A binder at this site on the GYD domain-containing protein from Alphaproteobacteria faced two kinds of chemistry at once. The largely helical surface placed alanine, valine and aromatic side chains, which are favorable to bury, beside glutamines and charged groups, which give up hydrogen bonds to water when covered.

The target sequence was: MATANYWLSFMVATERSAAKGVESLRRQSIYAAVQVFDSGYWDETTSFILFEADDDIDVVGKAVVAGLDSDLDLLILRKVSSASARYWGKVTQPTSLGGYVANIARLR

The starting binder was a nanobody with the sequence: EVQLVESGGGLVQPGRSLTLSCAASGFTISYLATGWYRQAPGKQRELVAAIAAAATKYADSVKGRFTISRDNAKNSIYLQMNSLRPEDTALYYCAADDYLAGVTYWGQGTQVTVSS

Structure prediction before any mutation:
């Protein structure tokens, strides 16, 4: 299976989610999903991860948001090699985001 | 106190199946990357299968034969091992990576022996 380089950026809200738990555990879920794809990911800045994963951005996207709450949290995912990107969650300025990130679409 | 307890190992003939279970306590397994590792005598420990949220990964040597799964209600992970081969003989460990604590938790292991 082909792999590709990705980055993601996220915001995990401080509020507790009834369905998904407290902030720290929802934040940990992102790293847990990335670790399944790439145990050697890069995360030396806060809320930003560089990693390798499968070539299908929608598969990767669903995995990295699975522990998050779409009413509280948000995440942006970019596949470096193809200029594909997705946004998900509580994004209030998606048109502005699209002005900076080419080919970004909402993760279904 | 964090614990991972494996069960389900044993001696089986080639071509048979086993299901390994790993019960976790002291943490909620659904937030962590978890999986199965194995170590044969004289060899390095290797990843067999990993699971987190909607993502799974398998070692090439077990793809199509082994299936990892998770039951969040029972706070457990499982490894269904089909079409077992003598090369699958190893001590199988359950592991969970706790990113927030900066540690990996390990069980004590359960032995799987595949022999005629």
């Amino acid at each position: 299976m082909a792999t590709a380089n990705y980055w993601l950026s996220f915001m995990v809200a401080t509020e507790r989610s009834a369905a998904k738990g407290v902030e720290s555990l929802r934040r940990q879920s992102i790293y847990a999903a990335v670790q399944v794809f790439d145990s050697g990911y890069w995360d030396e800045t806060t809320s930003f991860i560089l990693f390798e994963a499968d070539d299908d951005i929608d598969v990767v996207g669903k995995a990295v948001v699975a522990g998050l709450d779409s009413d509280l949290d948000l995440l942006i995912l970019r596949k470096v090699s193809s200029a594909s990107a997705r946004y998900w969650g509580k994004v209030t300025q998606p048109t502005s985001l699209g002005g900076y990130v080419a080919n970004i679409a909402r993760l279904r | 106190e964090v614990q991972l307890v494996e069960s389900g190992g044993g001696l089986v003939q080639p071509g048979r199946s086993l299901t390994l279970s790993c019960a976790a306590s002291g943490f909620t397994i659904s937030y962590l990357a978890t999986g199965w590792y194995r170590q044969a005598p004289g060899k390095q420990r290797e990843l067999v299968a990993a699971i987190a949220a909607a993502a799974t990964k398998y070692a090439d040597s077990v793809k199509g034969r082994f299936t990892i799964s998770r039951d969040n209600a029972k706070n457990s992970i499982y490894l269904q091992m089909n079409s077992l081969r003598p090369e699958d003989t190893a001590l199988y460990y359950c592991a969970a990576d706790d990113y927030l604590a900066g540690v990996t938790y390990w069980g004590q292991g359960t032995q799987v022996t595949v022999s005629s």

Residues were numbered sequentially along each chain, not by an antibody scheme. All structures, and all gains or losses in binding, were computed rather than measured. Each trial applied one or more substitutions to the incumbent, the best design up to that point.

Trial 1 made D97S in the binder's CDR3, where the aspartate only grazed target Q28 and Q35. Tighter binding was computed for this variant, and it became the incumbent. S97 formed a hydrogen bond to target Q35, and the backbone of binder L100 gained one to target Q28. A neutral hydroxyl probably suited this spot better than a carboxylate with no good partner.

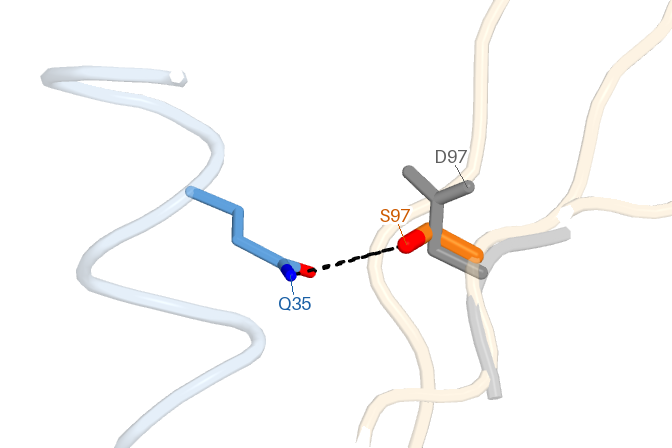
D97S is shown with target Q35, with the old side chain in gray, the new one in orange and the target in blue. These views use one predicted model apiece and draw its polar contacts as dashes; only those that persist from model to model count as bonds in the text.

Trial 2 made S97K, replacing the serine that was hydrogen-bonded to target Q35. The interface was predicted to become far weaker, and serine was kept. The model could not place the lysine variant reliably, so contacts offered no explanation, although a charge may again have been costly at this position.

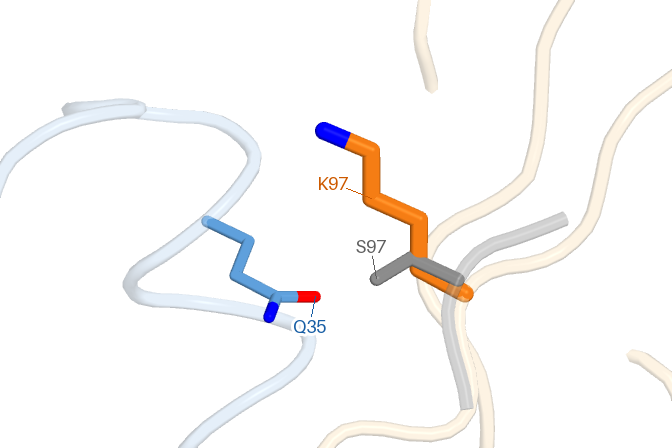
S97K is shown with target Q35.

Trial 3 made A33V in CDR1, where the alanine rested against target A32. Predicted affinity fell sharply relative to the incumbent, and the substitution was dropped. No dependable pose emerged. Two facing alanines allow a close approach, and there may have been no room for the extra methyl groups of valine.

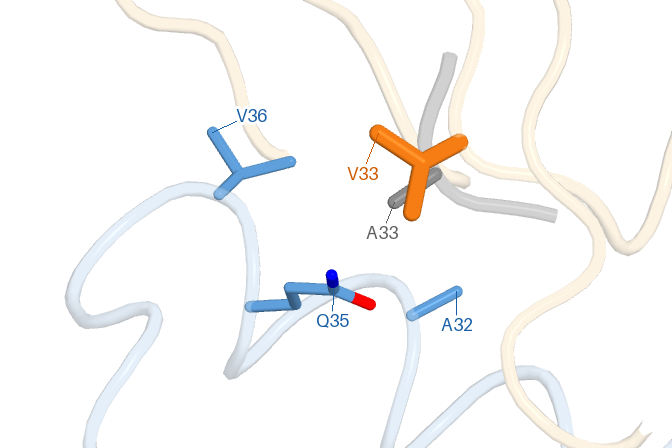
Binder A33V is shown with target A32, Q35 and V36.

Trial 4 made L100I in CDR3, where leucine packed against target S24 and Q28 and hydrogen-bonded to Q28 through its backbone. The variant roughly matched the incumbent in modelled binding, and leucine stayed. Isoleucine reproduced these contacts, which suggested that they tolerated a shift in side-chain branching.

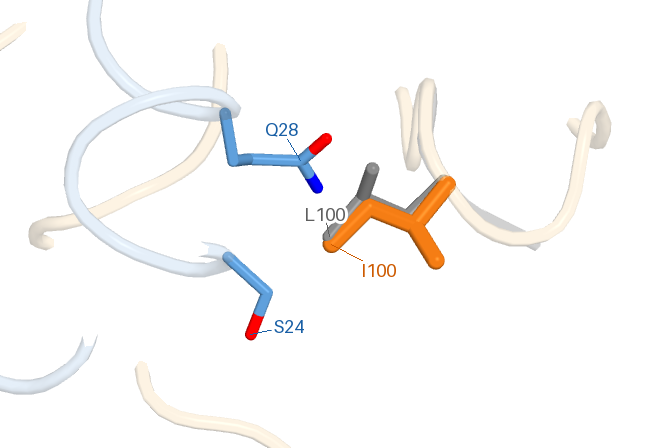
L100I is shown with target S24 and Q28.

Trial 5 made A52H in CDR2, at an alanine that lay against target A32. Predicted binding was weaker, and the incumbent stood. The histidine could not be positioned with confidence. Either its bulk or its polar ring nitrogens could have been responsible, and this trial alone did not separate the two.

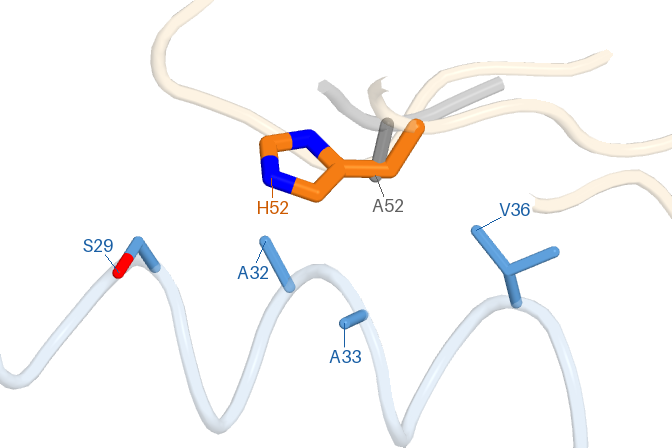
A52H is shown with target S29, A32, A33 and V36.

Trial 6 made S97I, removing the hydroxyl that bonded to target Q35. Computed binding resembled that of the incumbent, which was retained. I97 packed against Q35 and binder Y99 gained contact with target Q28, while the backbone of binder L100 lost its hydrogen bond to Q28. The added packing may have offset the lost polar interactions.

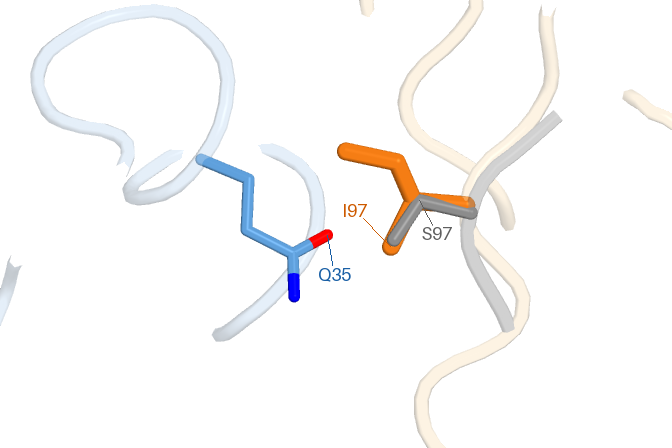
S97I is shown with target Q35.

Trial 7 made S97Q, exchanging the same hydrogen-bonded serine for a longer amide. Essentially unaltered binding was computed, and serine again stayed. Q97 lay against target Q35 without a hydrogen bond. Since serine, isoleucine and glutamine fared alike while aspartate and lysine fared worse, the absence of charge appeared to matter more here than any particular bond.

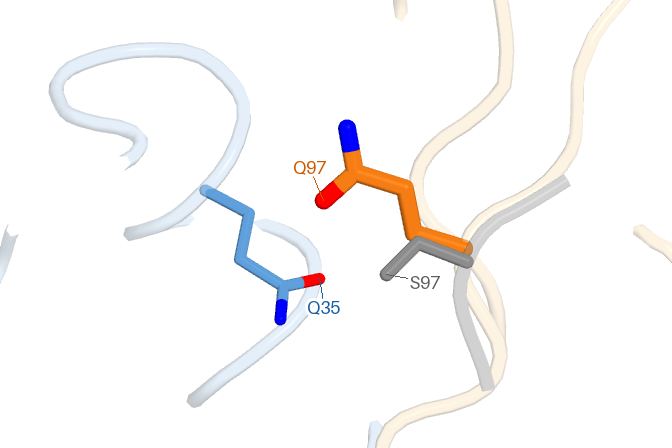
S97Q is shown with target Q35.

Trial 8 combined Y31W, A33N and D98L. In the incumbent, binder Y31 contacted target L25, binder A33 contacted target A32, and binder D98 only brushed target Q28. The interface was predicted to become much weaker, and all three were discarded. With no reliable pose, the loss could not be assigned to one substitution, though it was consistent with crowding at binder position 33.

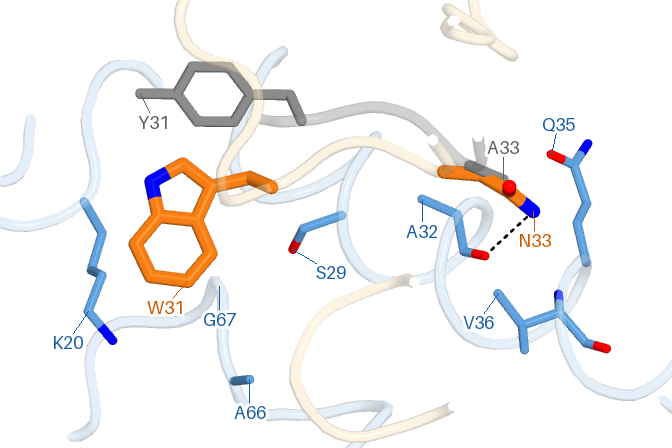
Binder Y31W and A33N are shown with target residues including K20, S29, A32, Q35 and V36.

Trial 9 made Y99V in CDR3, where the tyrosine packed against target Y31 and hydrogen-bonded to target D43. Expected affinity decreased, so tyrosine was kept. V99 touched target Y31 and Q35 but could not bond to D43. Binder A33 gained contact with target Q35, and binder L100 left target S24 and picked up target R27 and Y31. These rearranged contacts apparently did not make up for the tyrosine side chain.

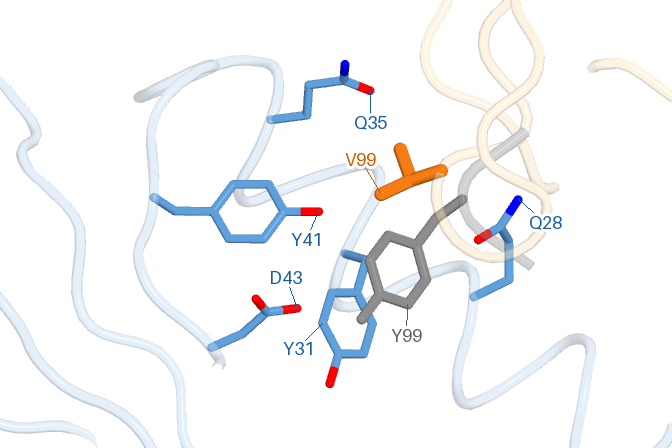
Y99V is shown with target Q28, Y31, Q35, Y41 and D43.

Trial 10 combined Y31W, Y99F and L100I. Binder Y31 had contacted target L25, Y99 had engaged target Y31 and D43, and L100 had engaged target S24 and Q28. The variant fell far short of the incumbent in predicted binding and was set aside. Its pose was uncertain. Because L100I alone had been neutral, suspicion fell on the aromatic substitutions or on the combination, but neither aromatic change was isolated.

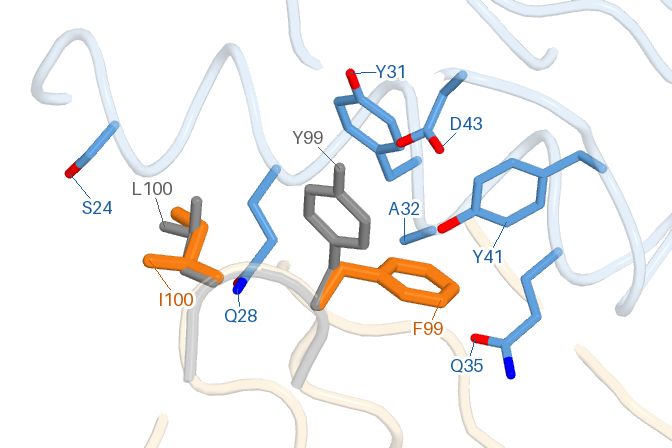
Y99F and L100I are shown with target residues including S24, Q28, Y31 and D43.

Trial 11 combined A33L, A55F and Y99K. Binder A33 had rested on target A32, A55 in CDR2 on target V36 and F37, and Y99 on target Y31, with its hydrogen bond to D43. Modelled binding was far weaker, and none was carried forward. No trustworthy structure resulted. Enlarging either alanine or trading the aromatic ring for a charge could each have contributed.

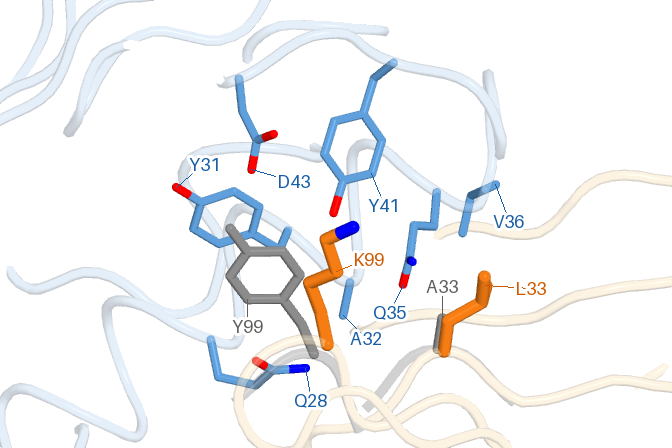
Binder Y99K and A33L are shown with target residues including Y31, A32, V36 and D43.

Trial 12 made A52F, returning to the CDR2 alanine that touched target A32. Predicted binding surpassed that of the incumbent, and this variant took its place. F52 spread across target S29, A32 and A33, whose small side chains plausibly left room for a ring. Histidine had therefore more likely suffered from polarity than from size. Binder Y99 gained packing against target Q28 and lost its hydrogen bond to target D43, which suggested that this bond was dispensable.

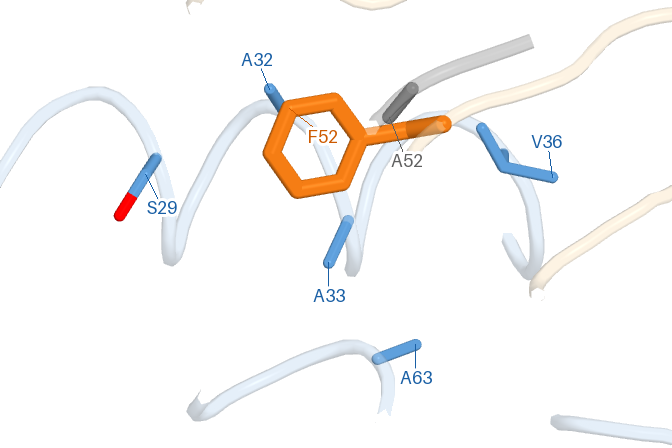
A52F is shown with target S29, A32, A33, V36 and A63.

Trial 13 made L32Q in CDR1, where leucine had only marginal contact with target Q28 and A32. Much weaker binding was computed, and leucine remained. Q32 formed a hydrogen bond to target Q28, but binder S97 lost its bond to target Q35. That exchange hardly explained so large a loss, and the leucine may instead have helped to support the binder's own loops.

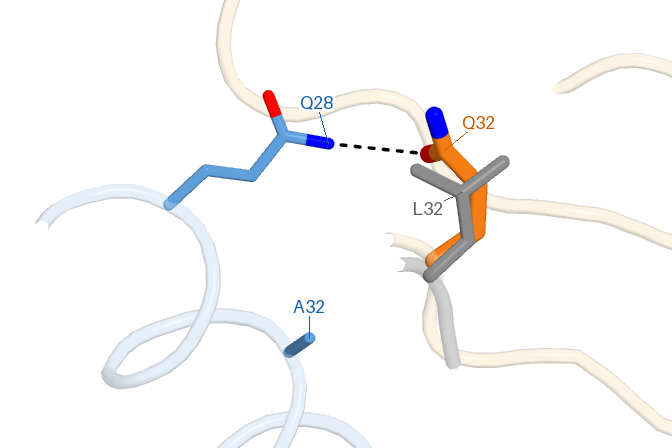
Binder L32Q is shown with target Q28 and A32.

Trial 14 combined S30D in CDR1, A54T in CDR2 and D98S in CDR3. Neither S30 nor A54 had a persistent target contact, and D98 only grazed target Q28. The interface was predicted to become stronger, and all three entered the incumbent. S98 hydrogen-bonded to Q28, T54 lightly touched target K62 and A63, and D30 made no lasting contact. Binder Y31 also gained packing against target Q28, as did binder A50 against target V36. The new bond made D98S a plausible contributor, but the gain belonged to the three together.

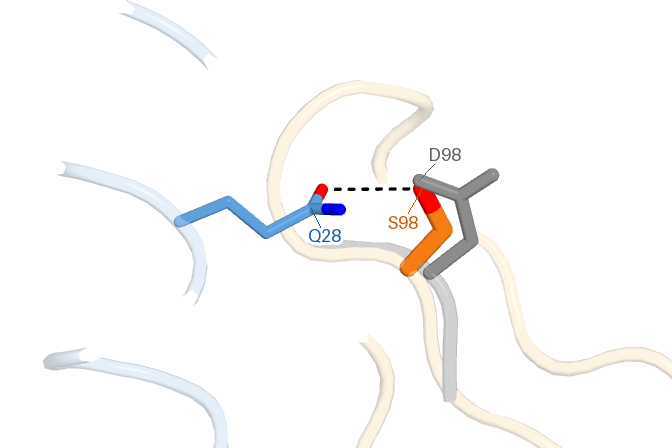
D98S is shown with target Q28.

Trial 15 made Y99N, at a tyrosine that now packed against target Y31 and bonded to target Q28 through its backbone. Predicted affinity dropped steeply, and the substitution was rejected. N99 barely reached target Q35. Binder Y31 lost its packing against target Q28, S98 lost its hydrogen bond to that residue, and L100 lost contact with target S24. Together with Y99V, this suggested that the large ring organized neighboring contacts, with a small hydrophobic residue a poor replacement and a small polar one poorer still.

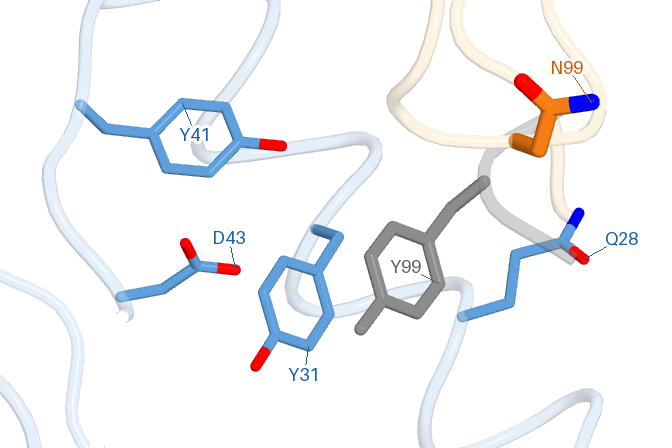
Y99N is shown with target Q28, Y31, Y41 and D43.

Trial 16 made A53Q in CDR2, where the alanine just reached target A66. The variant underperformed the incumbent in modelled binding and was not kept. Q53 packed against A66, and binder K57 gained packing against target F37. The added contacts did not account for the loss, although holding a flexible, polar side chain against a methyl group may have carried a cost.

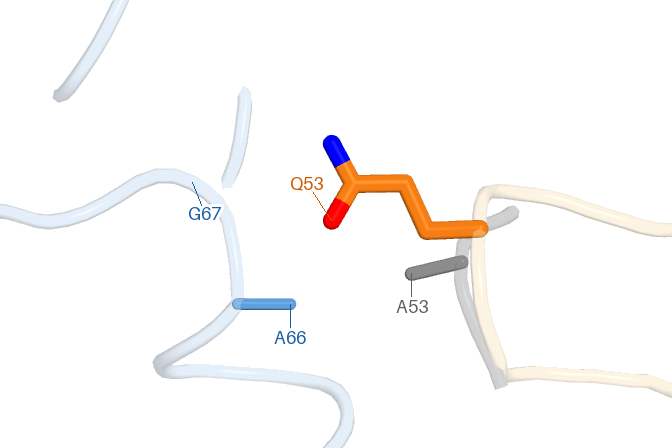
A53Q is shown with target A66 and G67.

Trial 17 combined T54G, K57R and S97L. Binder T54 had skimmed target K62 and A63, K57 had packed against target V36 and bonded to the backbone of target F37, and S97 by then only brushed target Q35. Predicted binding was about the same, and the incumbent was retained. G54 made no steady contact, R57 bonded to the backbone of V36 while packing against V36 and F37, and L97 packed against Q35. Binder L32 replaced binder Y31 against target Q28, and binder A55 lost contact with V36. The substitutions may have been individually neutral, or their effects may have cancelled.

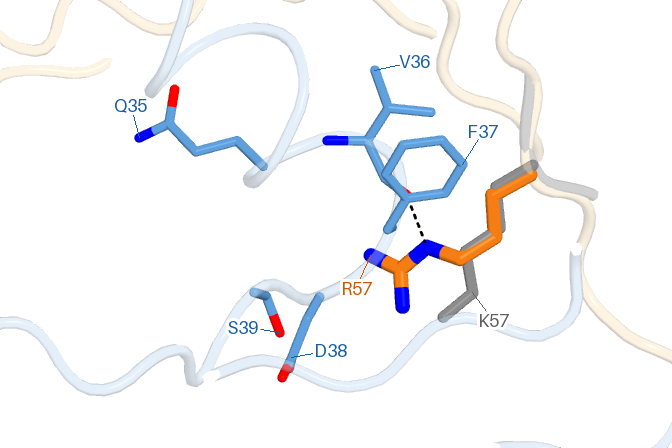
K57R is shown with target Q35, V36, F37, D38 and S39.

The best design overall came from trial 14 and carried S30D, A52F, A54T, D97S and D98S. It was predicted to bind far better than the starting nanobody, with moderate confidence in the modelled interface.

Its sequence was: EVQLVESGGGLVQPGRSLTLSCAASGFTIDYLATGWYRQAPGKQRELVAAIFATATKYADSVKGRFTISRDNAKNSIYLQMNSLRPEDTALYYCAASSYLAGVTYWGQGTQVTVSS

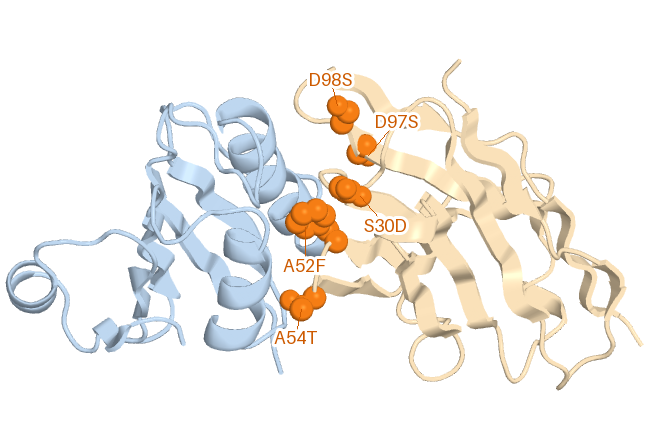
The whole final complex is shown with the target in pale blue, the binder in pale orange and the side chains that differ from the start as orange spheres.

Overall, the predictions favored a binder that covered the target's small and nonpolar side chains while offering hydrogen bonds to target Q28. Two aromatic binder residues appeared central: F52 over target S29, A32 and A33, and Y99 against target Y31. Target Q28 was held by binder S98 and the backbones of Y99 and L100, with leucine or isoleucine serving equally at position 100. Binder position 97, beside target Q35, accepted uncharged side chains of varied size. Alanine was favored at binder positions 33 and 53, and leucine at 32. Binder Y31 lay against target L25 and Q28, and binder A50, A55 and K57 covered the patch at target V36 and F37, although none of these four was varied alone.

The predictions disfavored a charge at binder position 97, added bulk at 33, histidine at 52, glutamine at 32 or 53, and small replacements for the tyrosine at 99. They also gave no support to adding contacts for their own sake, since several variants gained packing or a hydrogen bond and were still predicted to bind more weakly.